The surface this binder covers on phosphoglycerate mutase from the Parcubacteria group centers on two largely hydrophobic strands, bordered by loops and helices. The 69-residue minibinder pairs its own strand with both and lays two helices alongside.

Target sequence: MYPNVKEPHEDPRLDEADRGIWHTMTKEDIEKFMPWEIKRKNRVGLYRYRPFGGESWPQVELRIHSFLGTLARDYSGDRVLIVGHGNWFILFQRLIHHFSIKEAERRYHEAVLENTSITVYEEAAIGGKSRMVLNKKYDNFVPWKGLL

Starting binder sequence: GEEEMELVLDAVEEVLREFFSPDEAAIMRDYIKAQLRRSGGVNLDASFDDKVLIIVIPPSSSSSSSSSN

Here is the predicted structure of the unmutated complex.
Amino acid sequence: MYPNVKEPHEDPRLDEADRGIWHTMTKEDIEKFMPWEIKRKNRVGLYRYRPFGGESWPQVELRIHSFLGTLARDYSGDRVLIVGHGNWFILFQRLIHHFSIKEAERRYHEAVLENTSITVYEEAAIGGKSRMVLNKKYDNFVPWKGLL
Amino acid sequence: GEEEMELVLDAVEEVLREFFSPDEAAIMRDYIKAQLRRSGGVNLDASFDDKVLIIVIPPSSSSSSSSSN
Repeated sequence: MYPNVKEPHEDPRLDEADRGIWHTMTKEDIEKFMPWEIKRKNRVGLYRYRPFGGESWPQVELRIHSFLGTLARDYSGDRVLIVGHGNWFILFQRLIHHFSIKEAERRYHEAVLENTSITVYEEAAIGGKSRMVLNKKYDNFVPWKGLL
Repeated sequence: GEEEMELVLDAVEEVLREFFSPDEAAIMRDYIKAQLRRSGGVNLDASFDDKVLIIVIPPSSSSSSSSSN
């Protein structure tokens, strides 16, 4: 009997935040050639700052919100594996947990997410609504920790 | 290196087997391996942008971990 395994999909709504010039230039290059960008980033703050050629966090959240709608409508009850990246996942968790902007920024600055970690969310009906509930055993769980 | 990547992937696959069948977990392992190769591997010092983060949403709580198929 062949099991039903869904084909991997690459969804642009899951792409890491586009950092524009901060992706293509070193910090030293930006300090030398575009010092006003560093001042603007500090003034505007991490959440609202939009790098030239890139995305602000609100723009990333709009596409995450769109993806969450698709997940709820088309994949409710299905088994799902999502592979994402750091800024994306901070914002994904901000939306699911309703974290404040300040908390999301704190979690970014404290680098709370580990490379190759596993986080499990379970679908539950709470108050008549479908919600994703964090499995506390698998919260940023690093299965190989101590082996390397 | 490749030895470290395989060790990490072995550990990840073991966790995935709590939620998916062995065949499903093996396919997911291969997909995760491909993503790690595109981003720079299992480096603990990887920039936040380059980290590969795995999110699992198993079926409703009435189902046990997926070891069947």

All structures and binding effects here are computed, not measured. Each candidate makes its swaps in the best design so far, initially the starting binder.

What does E24->Q do to a second-helix glutamate that touches target V5 and forms a salt bridge with target R79? Predicted affinity hardly moves, so the swap is dropped. Q24 keeps the valine contact but loses the bridge, which therefore seems dispensable.

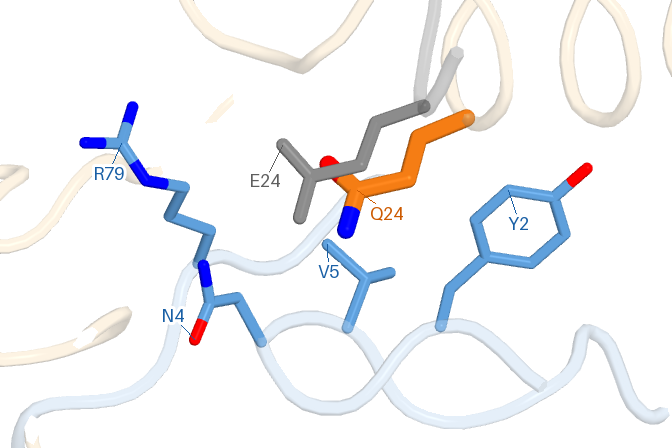
E24->Q near target V5 and R79, with the old side chain gray, the new one orange and target residues blue. Dashes in these pictures mark polar contacts in a single prediction; the description keeps to bonds found in a majority of the models.

Binder E18, on the first helix, hydrogen-bonds to target Y138. How does E18->D fare? It performs about the same in silico and is set aside. Aspartate still makes the bond, so its shorter reach apparently suffices.

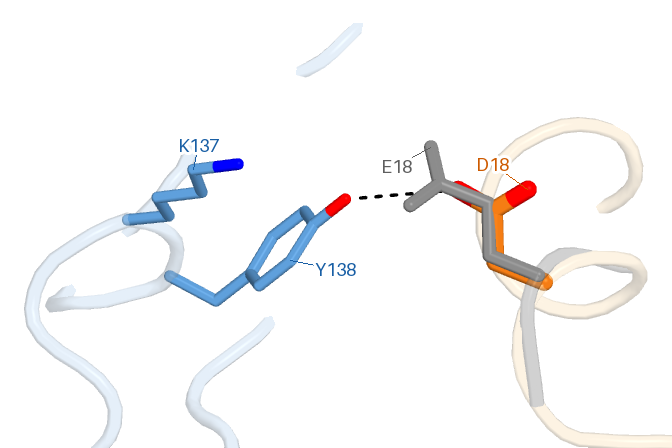
E18->D beside target K137 and Y138.

Binder Y31 rests on target P8 and V83, while the backbone of strand residue V52 bonds to target N115 and T116. What follows from Y31->L/V52->L? Predicted affinity is similar, and neither swap stays. L31 loses target V83, but L52 picks it up and retains its backbone bonds, perhaps an even trade.

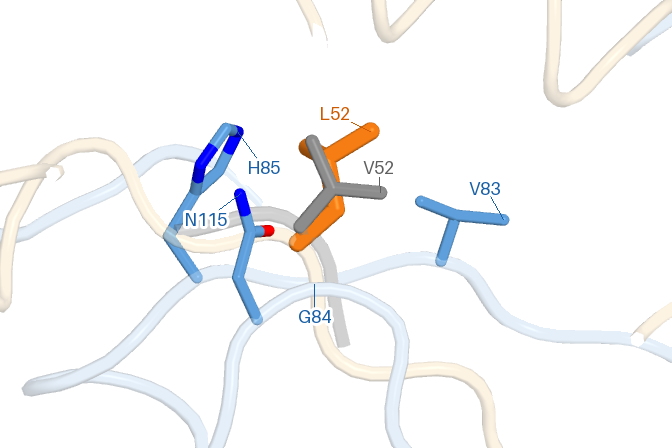
V52->L among target V83, H85 and N115.

On the binder's first helix, V12 sits against target I118, and F19 against target V120 and Y138. What happens with V12->D/F19->I? This candidate is a far poorer predicted binder and is discarded. The binder shifts: D12 leaves target I118 and only grazes target P143 and K145, while I19 trades target V120 for I118. A charge on this hydrophobic face is probably costly to bury, though losing the aromatic ring may also matter.

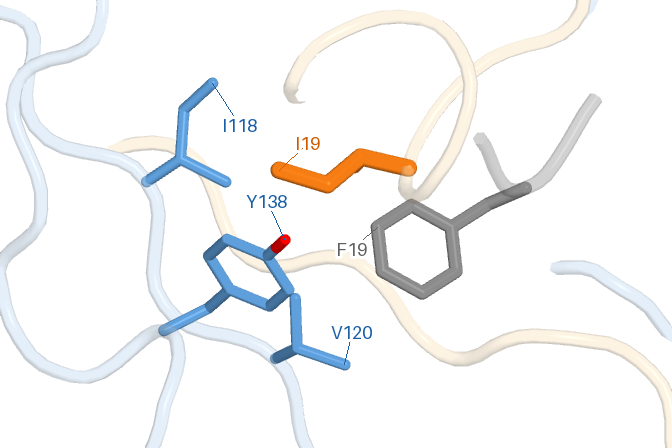
F19->I with target I118, V120 and Y138.

How about V12->M/R38->K, changing that same valine and a second-helix arginine salt-bridged to target E10? Predicted affinity holds steady, so the starting binder remains. M12 spreads across target T116, I118 and P143, while K38 scarcely reaches the glutamate. Position 12 seems to have room for a larger nonpolar group.

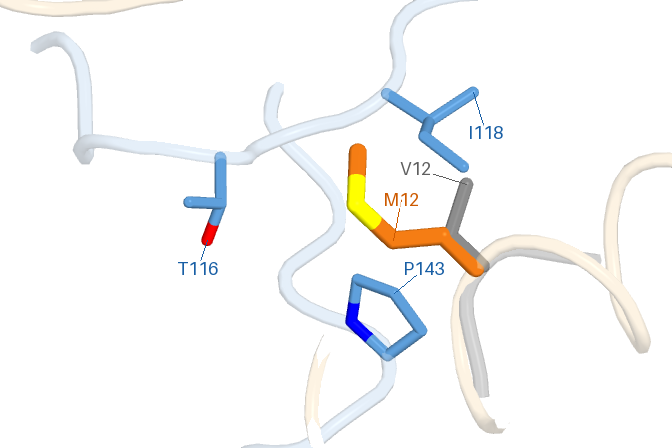
V12->M against target T116, I118 and P143.

Binder V8, on the first helix, contacts target T116 and W144. What does V8->I change? The candidate is a comparable predicted binder and is not kept. Isoleucine also reaches target L148, but binder L7 loses target L147, possibly offsetting the gain.

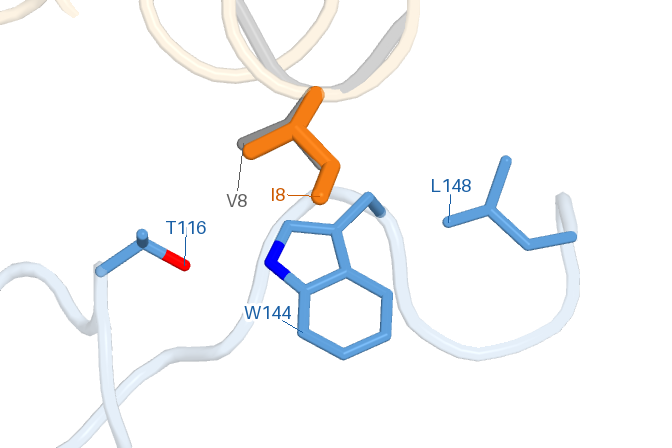
V8->I near target T116, W144 and L148.

And V8->I/R38->K, altering both the valine on target W144 and the arginine paired with target E10? It ties in silico, and both swaps are dropped. I8 again reaches target L148, and this time K38 preserves the salt bridge. Similar outcomes with and without that bridge suggest it contributes little.

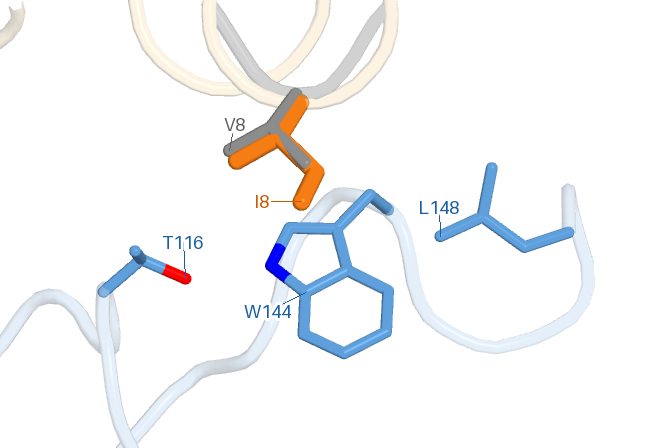
V8->I in the paired swap, with target T116, W144 and L148.

On the binder's second helix, M28 touches target L81 and Q35 touches target V83. What do the rings of M28->Y/Q35->F bring? Predicted affinity is essentially unchanged, and neither is adopted. Both contacts persist and F35 adds target H85, so this face apparently accommodates aromatics without needing them.

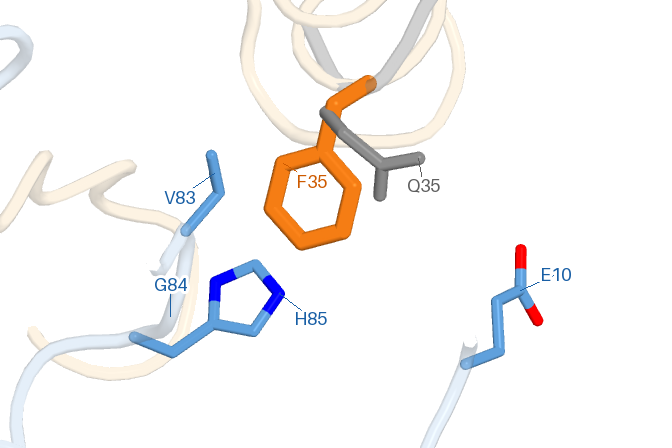
Q35->F beside target V83 and H85.

Binder loop residue F48 nestles among target G86, N87, I90, Y108, A111 and L113, and strand residue L53 meets target H85, F89 and L113. How does F48->I/L53->A compare? It roughly matches the starting binder in silico and is passed over. I48 loses target N87, A111 and a backbone bond to target G86, and A53 loses target H85. New hydrogen bonds from binder D49 and K51 may compensate.

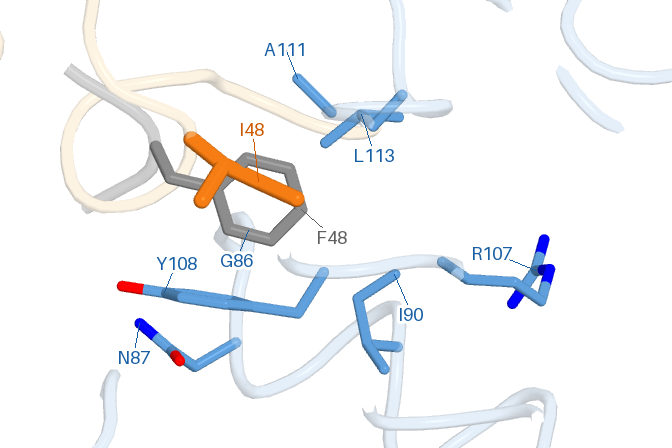
F48->I among target G86, I90, Y108 and L113.

What results from A11->V/Y31->M, where the alanine lies on target P143 and W144 and the tyrosine on target P8 and V83? Predicted affinity stays level, so neither carries forward. V11 keeps both partners, whereas M31 retains only target P8. The tyrosine ring again looks replaceable.

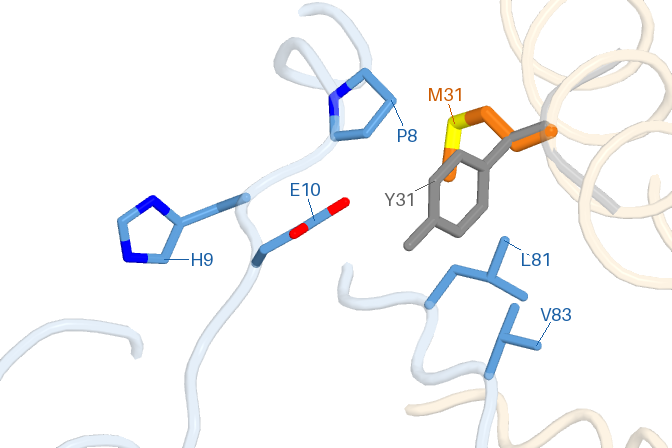
Y31->M near target P8 and V83.

Binder I55, in mid-strand, contacts target I82, F89 and Y121. What is the effect of I55->W? It makes neither a better nor a poorer predicted binder, and isoleucine stays. Tryptophan keeps those partners and adds target L68, L71, W88 and F92. The contacts do not explain why this brings no gain.

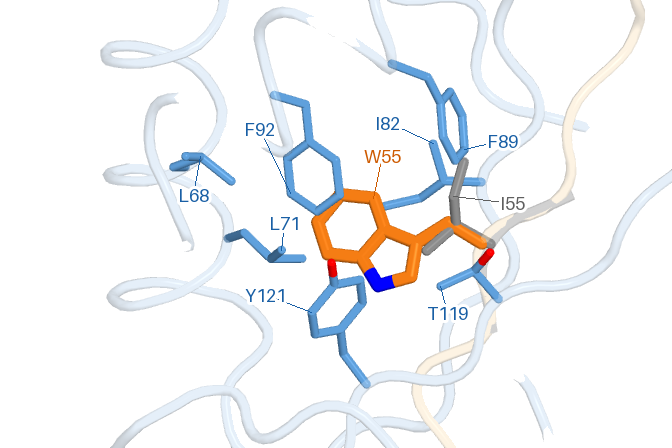
I55->W among target L68, L71, I82, F89, F92 and Y121.

Binder loop residue K51 hydrogen-bonds to target H85 and L113 and leans on target N115. What does A11->S/K51->G do, also changing the alanine on target P143 and W144? Predicted affinity is much the same, and the pair is dropped. The binder repositions, with S11 bonding to the backbone of target W144 and G51 to that of target T116. These bonds may balance those lost.

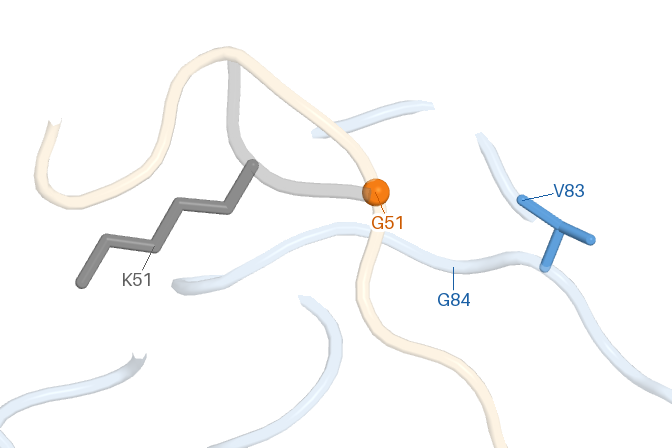
K51->G near target V83 and G84, with the old binder overlaid on the new pose.

What about E18->K/I57->V, changing the glutamate bonded to target Y138 and a strand residue touching target V80 and M132? The candidate draws level in silico and is not retained. K18 loses the hydrogen bond, which seems minor. V57 stops packing against target V80 but keeps its backbone bond there, which may matter more.

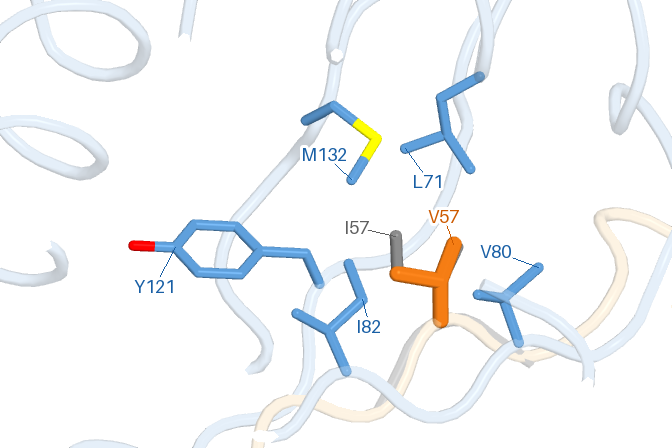
I57->V with target V80 and M132.

Binder loop residue D49 touches target E16 and forms a salt bridge with target R19, while binder L53 lies against target H85, F89 and L113. How does D49->E/L53->Q fare? Predicted affinity is higher, and this becomes the best design so far. E49 keeps the bridge. Q53 preserves the packing and adds hydrogen bonds to target S117 and the backbone of target E114. Satisfying polar groups that leucine cannot is a plausible reason, although neither swap is tested alone.

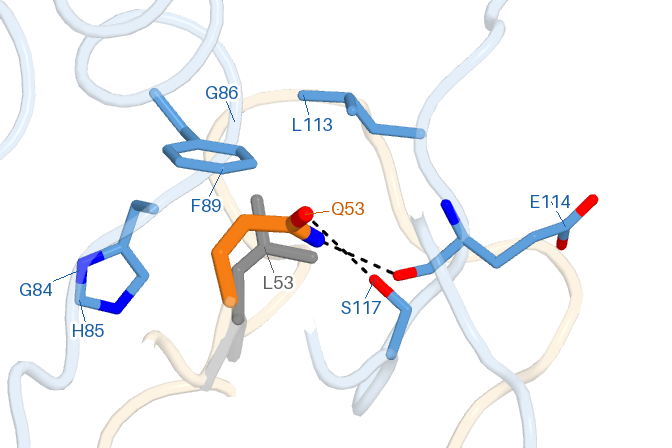
L53->Q among target H85, F89, L113, E114 and S117.

What happens when E18->F/L44->Y replaces the glutamate bonded to target Y138 and a loop leucine resting on target W144? Predicted affinity is close to that of the best design so far, which stands. F18 only brushes its old partner and Y44 finds no stable one, suggesting both positions are peripheral.

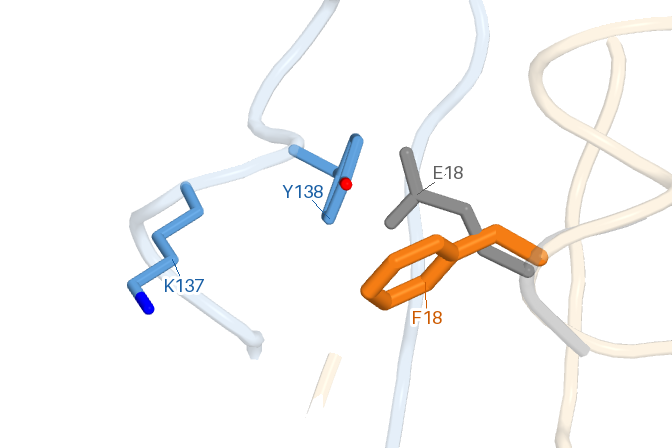
E18->F beside target K137 and Y138.

Binder P58 ends the strand, against target V120 and E122. What does P58->L do? It outperforms the best design so far in silico and is carried forward with E49 and Q53. L58 keeps both contacts and adds backbone hydrogen bonds with target Y121 and E123, while binder P59 gains target G77 and D78. Proline lacks an amide hydrogen and restricts the backbone, so replacing it probably lets the strand pairing extend.

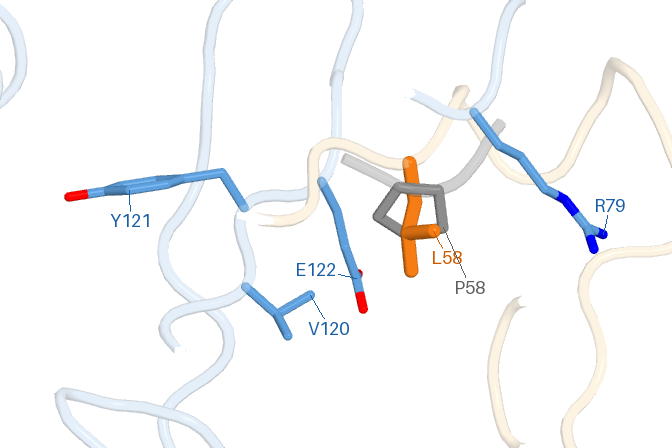
P58->L with target V120, Y121 and E122.

Binder Q53 bonds to target E114 and S117, and S60, just past the strand, grazes target E123. How does Q53->K/S60->R compare? It is an equivalent predicted binder, so neither swap is kept. K53 hydrogen-bonds to target S117, T119 and N140, and R60 lies along target E123, A124 and A125, while binder E49 loses its salt bridge. Lysine may serve this polar site much as glutamine does.

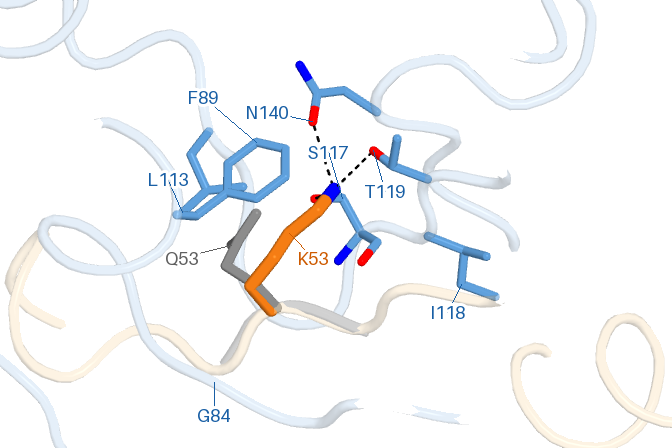
Q53->K among target S117, T119 and N140.

What comes of F48->Y/I57->L, changing the ring beside target I90 and Y108 and the isoleucine now touching target L71 and M132? Predicted affinity barely changes, and the pair is left out. Y48 adds hydrogen bonds to the backbone of target R107, V112 and L113, and L57 adds packing with target V80, I82 and Y121. The cost of stripping water from the hydroxyl may cancel the benefit.

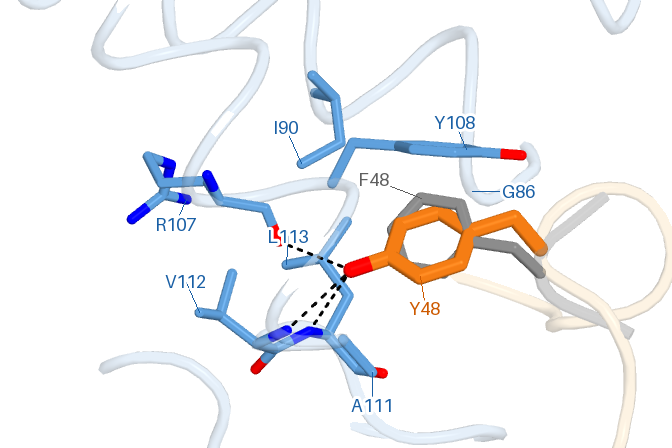
F48->Y among target R107, Y108, V112 and L113.

The best design overall carries D49->E/L53->Q/P58->L. Its predicted affinity is far higher than the starting binder's, and its interface is modelled with confidence.

Final binder sequence: GEEEMELVLDAVEEVLREFFSPDEAAIMRDYIKAQLRRSGGVNLDASFEDKVQIIVILPSSSSSSSSSN

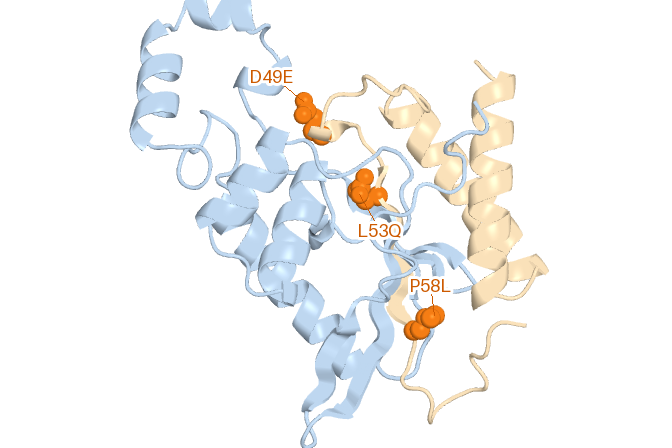
The final complex, with the target pale blue, the binder pale orange and side chains that differ from the start as orange spheres.

For this target, the predictions favor a binder strand, positions 52 to 58, whose backbone pairs with both target strands. Its side chains are hydrophobic except at 53, where a long hydrogen-bonding residue can reach target S117, as glutamine does alongside an acidic residue at 49 facing target R19. Leucine is preferred to proline at 58. In the preceding loop, position 48 suits an aromatic or branched nonpolar group.

On the binder's first helix, the predictions favor nonpolar residues at 8, 12, 15 and 19, covering the patch around target I118, Y138 and W144. They argue against combining a negative charge at 12 with loss of the ring at 19. The charges at binder positions 18, 24 and 38 appear negotiable, and extra bulk at 8, 28, 35 or 55 brings no predicted gain.